The binder, an antibody Fv, covers a mostly β-strand surface of the U6 snRNA-associated Sm-like protein LSm6, where acidic and basic side chains mix with small hydrophobic patches. All structures and outcomes here are model predictions, untested by experiment.

Target: MSTNGESPAPEGAGDSRDPSGFLSEIIGAPVTVKLNSGIVYKGDLQSVDGYMNIALERCKEVAEGRVIRNWGDAFVRGNNVTYISADNA

Starting Fv: VH: DVQLQESGPGLVKPSQSLSLTCTVTGYSISSGHFLNWIRQFPGNKLEWMGYIYNEELTLYNPSLKSRISITRDTSKNQFFLQLNSVTTEDTATYYCAIEMGSTDYWGQGTLVTVSA VL: DIVLTQSPTIMSVSPGEKVTLTCSASSSVNSSTSYWYQQKPGSSPKVWIYSTSNLASGVPARFSGSGSGTSYSLTISSMEAEDAASYFCLQQGATQKTFGGGTKLELK

Predicted structure:
């Protein structure tokens, strides 16, 4: 018998109360990330790790209603993030 | 699967406006990806024309900025190109495209000829 | 404005030969926003290589990309007939996207 005893995982996609589960479900989706400094990024969520660090693709920095910088691939440290939201349809 | 299709008149007279529609299926354009227009001239040179993300976030190629408008209608899942005051130098194949992650999706292109 | 220069405009290559296509930028550009596109006659361009060195889905392993700063390249280790196409480099900046002029790769 397997000795790989693991805690039960949270049930089902769509449980938005589990922050790491929510972010994993939206991998590949467009997101808005706001930093504690006020900086806003828009990009496609590539990955998230156990420290809530985030990798974005096609990452653009937005200020005053316009893109001010294109970062491309970007890494955002979780401790700098005020919020992440999936951009809605 | 995401599909894009350009539509509009294939012939436009000089000094008039060129108007094109990109119809998108398999993806909701309101979901937050950048919606682009690109054109390809005779001789194959490509020129990015601009994009729209939403009504508050657009960007146009500086060479076109006084003549171009890109808008969208999320209820029809369409976005649009308008290019004013065209000349024969605007004759090109026009593409719409959506940036998604590590790739993008393009329409098949529509030839627009500007001729008197 | 960034200018991307691709030379030569046309390149003819025998099957099995190594191919190197180059793209020179007028000033240093971000490798994570540097792309290569492939276009065959009658079709729209497709992302072939993204972020300088990553192959798009379905791209054969004989392709590779490299570069930094002002100099970028696409390499085919062994030319095959299906590789004949036009190849364009692209750089995404804050204020615009810029394509290179393209190289048409032909099979001898």
């Amino acid at each position: 018998m397997s000795t790989n005893g693991e805690s039960p995982a949270p049930e089902g996609a769509g449980d938005s109360r589990d922050p790491s589960g929510f972010l994993s479900e939206i991998i590949g989706a467009p997101v808005t990330v706001k930093l504690n400094s006020g900086i806003v990024y828009k990009g496609d969520l590539q990955s998230v790790d156990g420290y809530m660090n985030i990798a974005l693709e096609r990452c653009k920095e937005v200020a005053e209603g316009r893109v001010i910088r294109n970062w491309g691939d970007a890494f955002v440290r979780g401790n700098n993030v005020t919020y992440i939201s999936a951009d809605n349809a | 699967d995401v599909q894009l299709q350009e539509s509009g008149p294939g012939l436009v007279k000089p000094s008039q406006s060129l108007s094109l529609t990109c119809t998108v299926t398999g993806y909701s354009i309101s979901s937050g990806h950048f919606l682009n227009w690109i054109r390809q001239f005779p001789g194959n040179k490509l020129e990015w024309m601009g994009y729209i993300y939403n009504e508050e976030l657009t960007l146009y190629n500086p060479s076109l900025k006084s003549r171009i408008s890109i808008t969208r209608d999320t209820s029809k899942n369409q976005f649009f190109l308008q290019l004013n005051s065209v000349t024969t130098e605007d004759t090109a194949t026009y593409y719409c495209a959506i940036e998604m992650g590590s790739t993008d999706y393009w329409g098949q292109g529509t030839l627009v000829t500007v001729s008197a | 404005d960034i200018v991307l220069t691709q030379s030569p405009t046309i390149m003819s290559v025998s099957p099995g030969e190594k191919v190197t296509l180059t793209c020179s930028a007028s000033s240093s550009v971000n490798s994570s926003t540097s792309y290569w596109y492939q276009q065959k006659p009658g079709s729209s361009p497709k992302v072939w290589i993204y972020s300088t060195s990553n192959l798009a889905s379905g791209v054969p392993a004989r392709f590779s990309g490299s570069g930094s700063g002002t100099s970028y390249s696409l390499t085919i280790s062994s030319m095959e007939a299906e590789d004949a196409a036009s190849y364009f480099c692209l750089q995404q900046g804050a204020t615009q996207k810029t394509f290179g002029g393209g190289t048409k790769l032909e099979l001898k």

Numbering is sequential along each chain. Binder residues are marked heavy or light, and unmarked residues are the target's.

## Mutant 1

Of the running best and the mutant with heavy Y53D and light S32A, the predicted better binder is the running best. Heavy Y53 (CDR-H2) packs on K42 and hydrogen-bonds to D87, while light S32 (CDR-L1) rests against D73. The mutant cannot be placed reliably, but losing the ring and bringing an acid near D87 may both hurt.

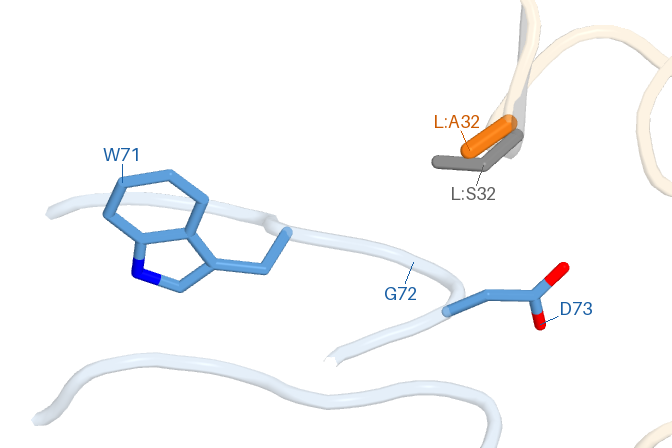
Light S32A near W71, G72 and D73, overlaid on the earlier pose, with the old side chain gray, the new orange and target residues blue. Each close-up shows one of several predicted models, with close polar atoms joined by dashes; the text goes by what most predictions agree on, which may be fewer bonds.

## Mutant 2

Against the running best, heavy S31R and H33R are predicted to make a far better binder. In CDR-H1, heavy H33 packs on P30 and hydrogen-bonds to D44. Arginine keeps the packing, forms a salt bridge with D44 and reaches the G28 backbone. Heavy R31 only grazes the target, so heavy R33 is the likelier contributor, though neither is tested alone. Both carry forward.

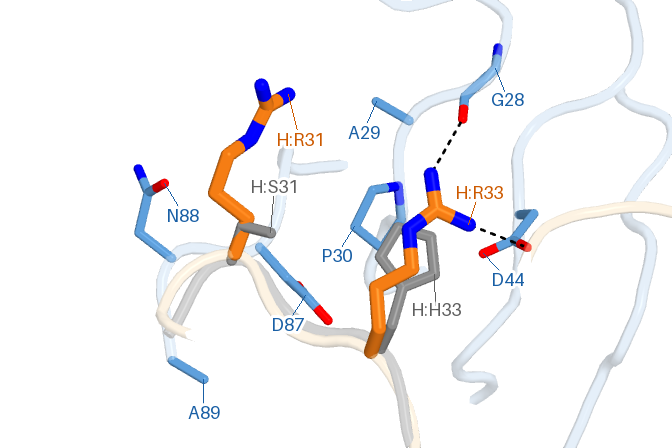
Heavy H33R and S31R with G28, P30, D44 and D87.

## Mutant 3

With heavy G32R, R33K and S102F under evaluation, the predicted binding is far looser than the running best's. No reliable pose emerges. Lysine keeps the charge of heavy R33 but has less hydrogen-bonding reach, while the other mutations add bulk where small residues skim the target. Any could be responsible.

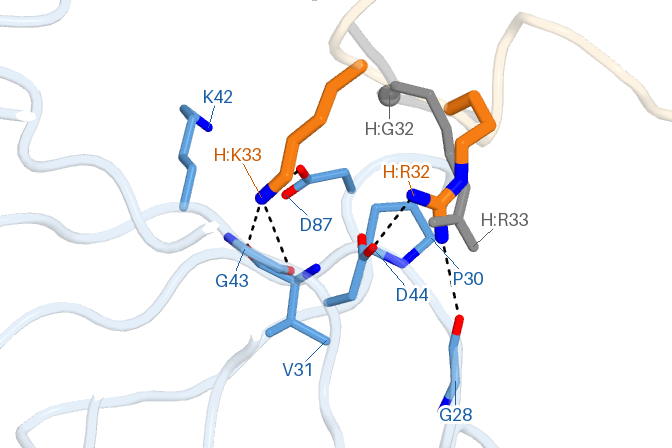
Heavy R33K and G32R with G28, P30, D44 and D87.

## Mutant 4

Between the running best and the mutant with heavy F34W, light S32K and light A56L, neither is predicted to bind better. Heavy W34 adds V67 to the K60 packing of phenylalanine. Light K32 loosens the contact with D73, and light position 56 stays clear of the target. Heavy D104 also loses its salt bridge to R58, so gains and losses may cancel.

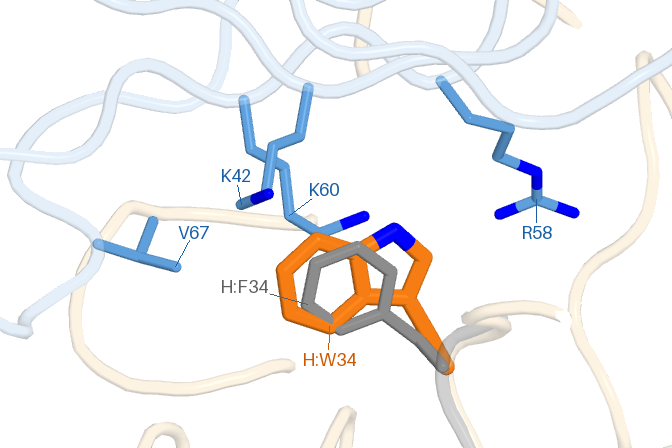
Heavy F34W with K42, R58, K60 and V67.

## Mutant 5

Heavy R33L and E56P are predicted to leave a far poorer binder than the running best. The pose is uncertain. Leucine cannot supply arginine's bonds to D44 and G28, and proline may distort CDR-H2, where heavy E56 only brushes G65.

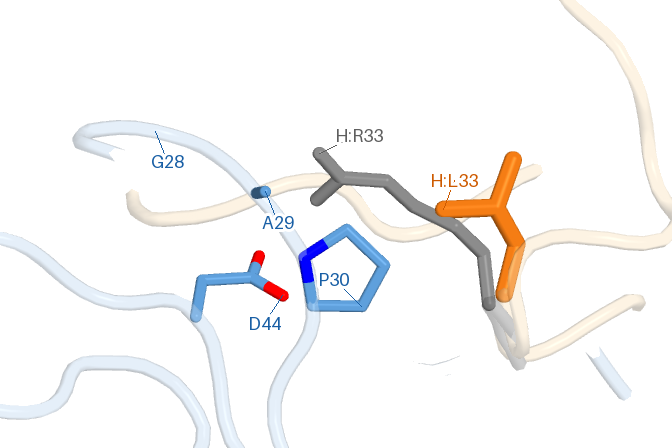
Heavy R33L overlaid on the earlier pose, near G28, P30 and D44.

## Mutant 6

Light Y35W and Q92D give a binder predicted to be tighter than the running best. Light W35 packs on R58 as tyrosine does, offering a broader ring to the arginine. In CDR-L3, light Q92 hardly meets N70, whereas aspartate hydrogen-bonds to it through both backbone and side chain. An acid may also suit nearby R58 and K60. Both mutations carry forward, their shares unresolved.

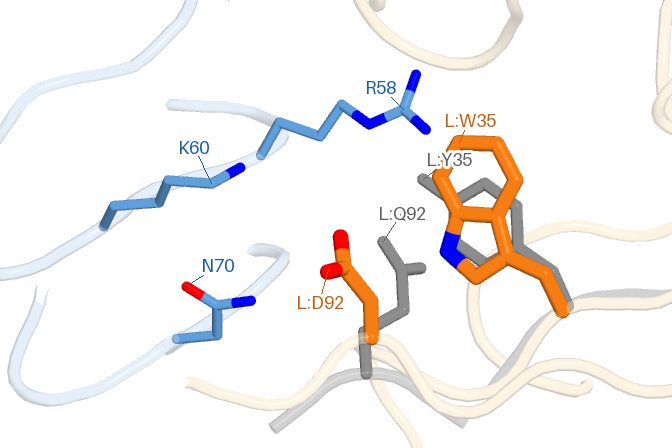
Light Q92D and Y35W with R58, K60 and N70.

## Mutant 7

Of the running best and the heavy R33Y, D104L mutant, the running best is predicted to bind far better. Heavy Y33 retains the P30 packing but loses the bonds to D44 and G28. Heavy L104 gives up the R58 salt bridge and leaves the interface. Removing both charge pairs probably explains the drop.

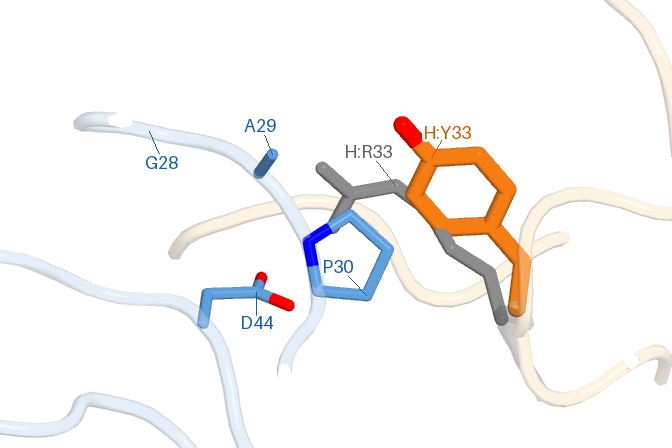
Heavy R33Y with G28, A29, P30 and D44.

## Mutant 8

Against the running best, heavy T58I, heavy L59N and light S32K are predicted to improve binding. Neither heavy position holds a steady contact beforehand. Now heavy I58 pairs backbone to backbone with G65, and heavy N59 packs on R66 and V67, its amide hydrogen-bonding to the V67 backbone. Heavy Y51 also settles onto K60 and V67.

Light K32 loses serine's hydrogen bonds to the W71 and D73 backbones, and other light-chain contacts fade, so the gain probably comes from CDR-H2. All three carry forward.

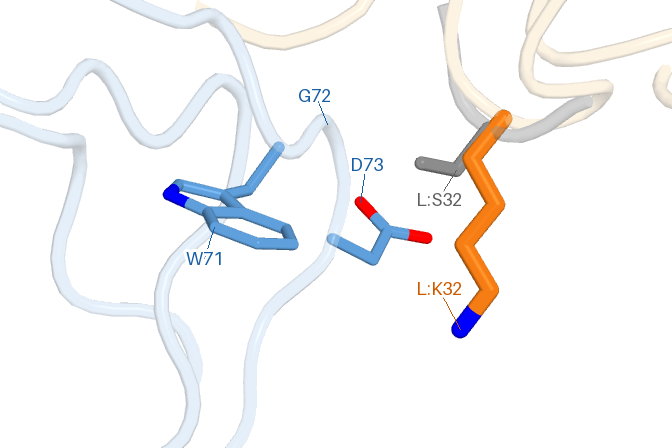
Light S32K with W71, G72 and D73.

## Mutant 9

With heavy Y51I and S102H, the Fv is predicted to bind about as tightly as the running best. Heavy I51 loses the ring's packing on K60 and scarcely reaches V67. Heavy H102 trades a backbone hydrogen bond to E57 for packing on E57 and D73 and a hydrogen bond to D73, which may compensate.

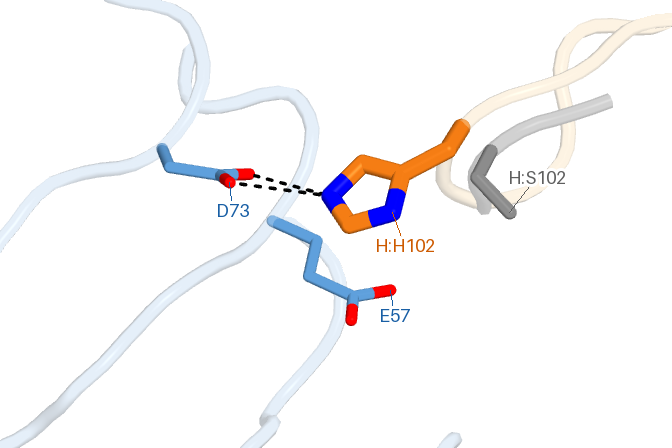
Heavy S102H with E57 and D73.

## Mutant 10

Comparing the running best with heavy S30A plus light D92R, the prediction strongly favors the running best. The mutant has no dependable pose. Heavy S30 only skims D87 and A89, so suspicion falls on light R92, which replaces the hydrogen-bonding partner of N70 and brings positive charge near R58 and K60.

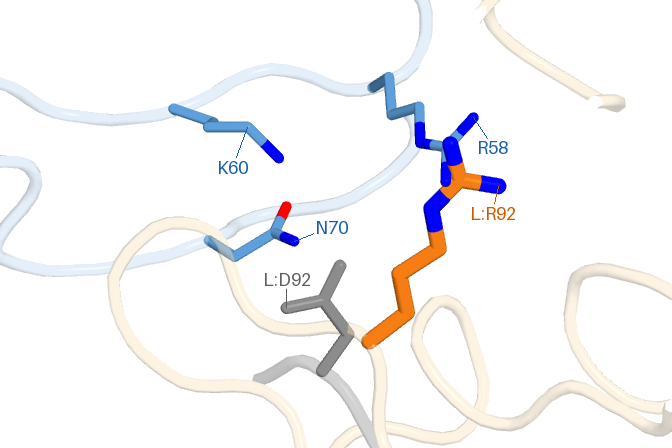
Light D92R overlaid on the earlier pose, near R58, K60 and N70.

## Mutant 11

Heavy N59Y and G101L are predicted to leave a poorer binder than the running best. Heavy Y59 keeps R66 but loses V67, and heavy I58 unpairs from G65. In CDR-H3, heavy L101 packs on D44 and E57 in place of glycine's backbone hydrogen bonds to D44 and R58. Hydrophobic bulk seems a poor substitute for these polar contacts.

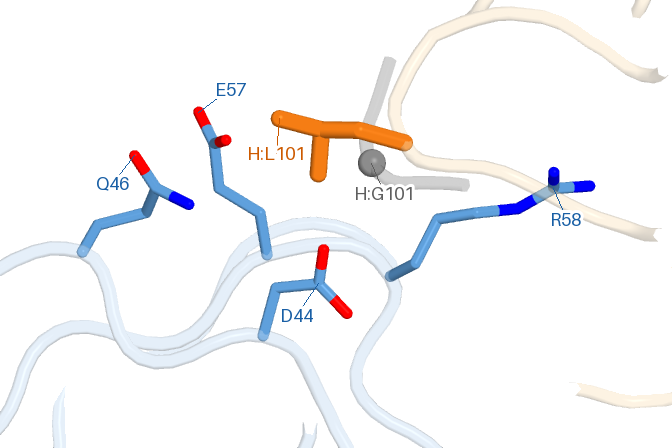
Heavy G101L with D44, Q46, E57 and R58.

## Mutant 12

For heavy F34Q with M100Y, the predicted result is looser binding than the running best. Heavy F34 packs on K60 and V67, whereas glutamine just grazes K60, and heavy Y51 loses K60 too. Heavy Y100, like methionine, hardly engages D44 or R58, so the lost aromatic packing is the likelier cause.

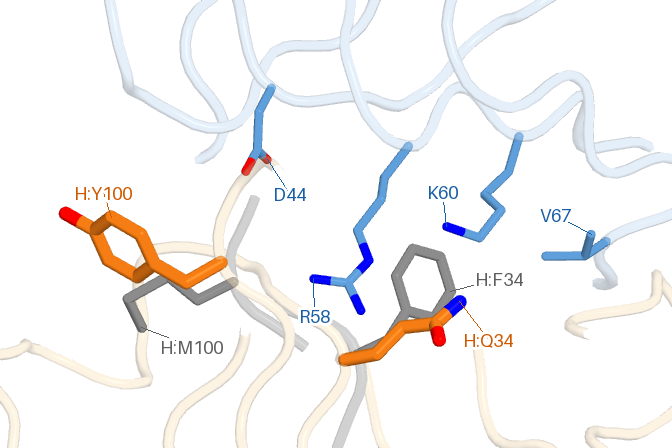
Heavy F34Q and M100Y with D44, R58, K60 and V67.

## Mutant 13

Of the running best and the heavy G101S, D104E mutant, neither has a predicted edge. Heavy S101 loses the backbone bond to R58 but keeps the one to D44 and adds a hydroxyl bond there. Heavy E104 preserves the R58 salt bridge. These conservative swaps appear tolerated, even though heavy R33 lets go of G28.

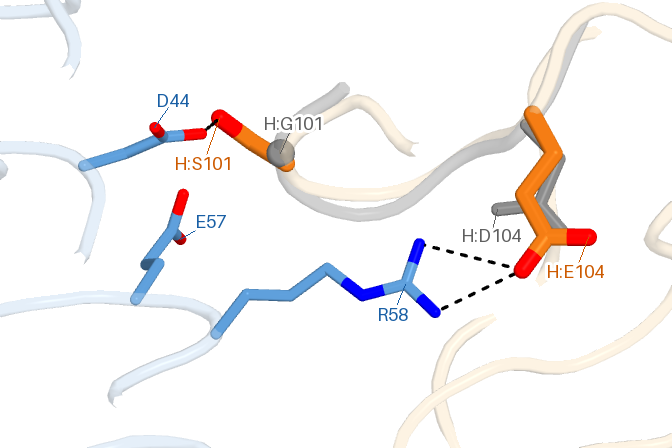
Heavy G101S and D104E with D44, E57 and R58.

## Mutant 14

Against the running best, heavy Y53R and L57F are predicted to weaken binding greatly. Heavy R53 turns the D87 hydrogen bond into a salt bridge but puts positive charge beside K42. Heavy F57 adds V67 to leucine's contacts, while heavy F34 and Y51 both lose V67. Repulsion, crowding or both may be to blame.

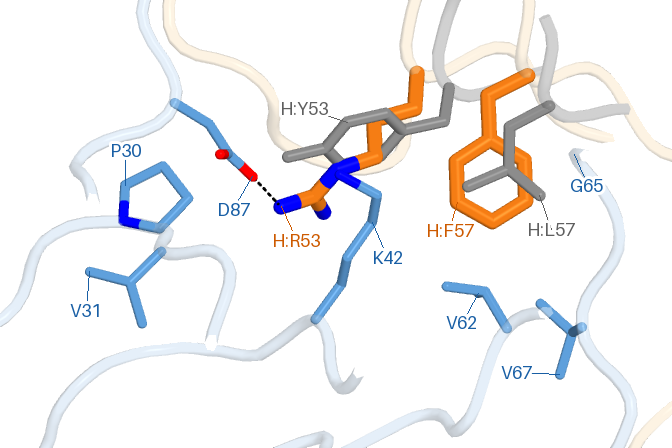
Heavy L57F and Y53R with K42, V62, V67 and D87.

## Mutant 15

Heavy R33L and G101S yield a binder predicted to be looser than the running best. Heavy L33 holds no steady contact, losing G28, P30 and D44. Heavy S101 hydrogen-bonds to D44 but lacks glycine's backbone bonds. Since serine is tolerated in mutant 13, the missing arginine is the likelier cause.

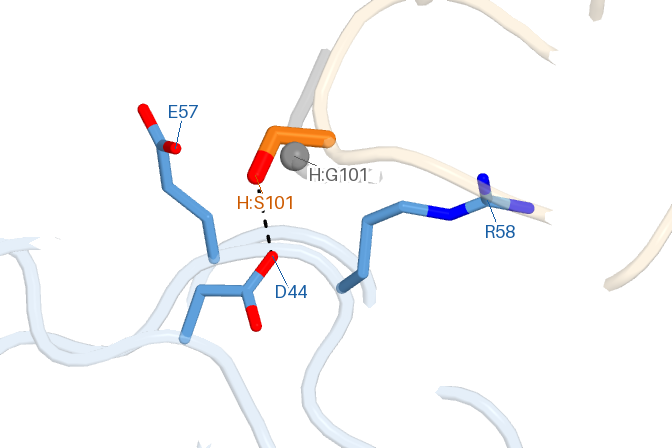
Heavy G101S with D44, E57 and R58.

## The final design

Mutant 8 is the overall best, predicted to bind far better than the start, with a confidently modelled interface. It carries heavy S31R, H33R, T58I and L59N, and light S32K, Y35W and Q92D.

Final Fv: VH: DVQLQESGPGLVKPSQSLSLTCTVTGYSISRGRFLNWIRQFPGNKLEWMGYIYNEELINYNPSLKSRISITRDTSKNQFFLQLNSVTTEDTATYYCAIEMGSTDYWGQGTLVTVSA VL: DIVLTQSPTIMSVSPGEKVTLTCSASSSVNSKTSWWYQQKPGSSPKVWIYSTSNLASGVPARFSGSGSGTSYSLTISSMEAEDAASYFCLQDGATQKTFGGGTKLELK

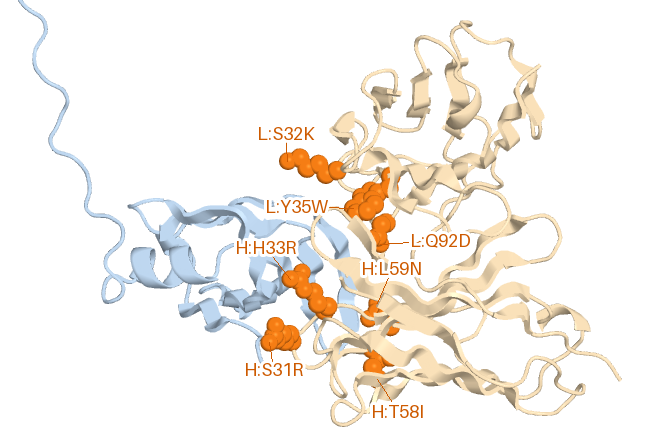
The final complex, with the target pale blue, the binder pale orange and side chains changed from the start as orange spheres.

## What the target wants

The predictions favor arginine at heavy 33, lying on P30 and pairing with D44. They favor acids at heavy 99 and 104 around R58, with heavy E99 also reaching K60, and a ring at light 35 against R58. Light 92 suits aspartate, bonding to N70, and heavy 101 suits glycine or serine.

Across the rest of the surface, they favor an aromatic at heavy 34 over K60 and V67, tyrosine at heavy 53 between K42 and D87, and leucine at heavy 57 against V62. Heavy I58 and N59 supply hydrogen bonds to the backbone of G65 and V67.

They disfavor replacing heavy R33, charging heavy 53, making light 92 positive or putting hydrophobic bulk at heavy 101. Each of these is tested only alongside other mutations, so the individual effects remain inferences.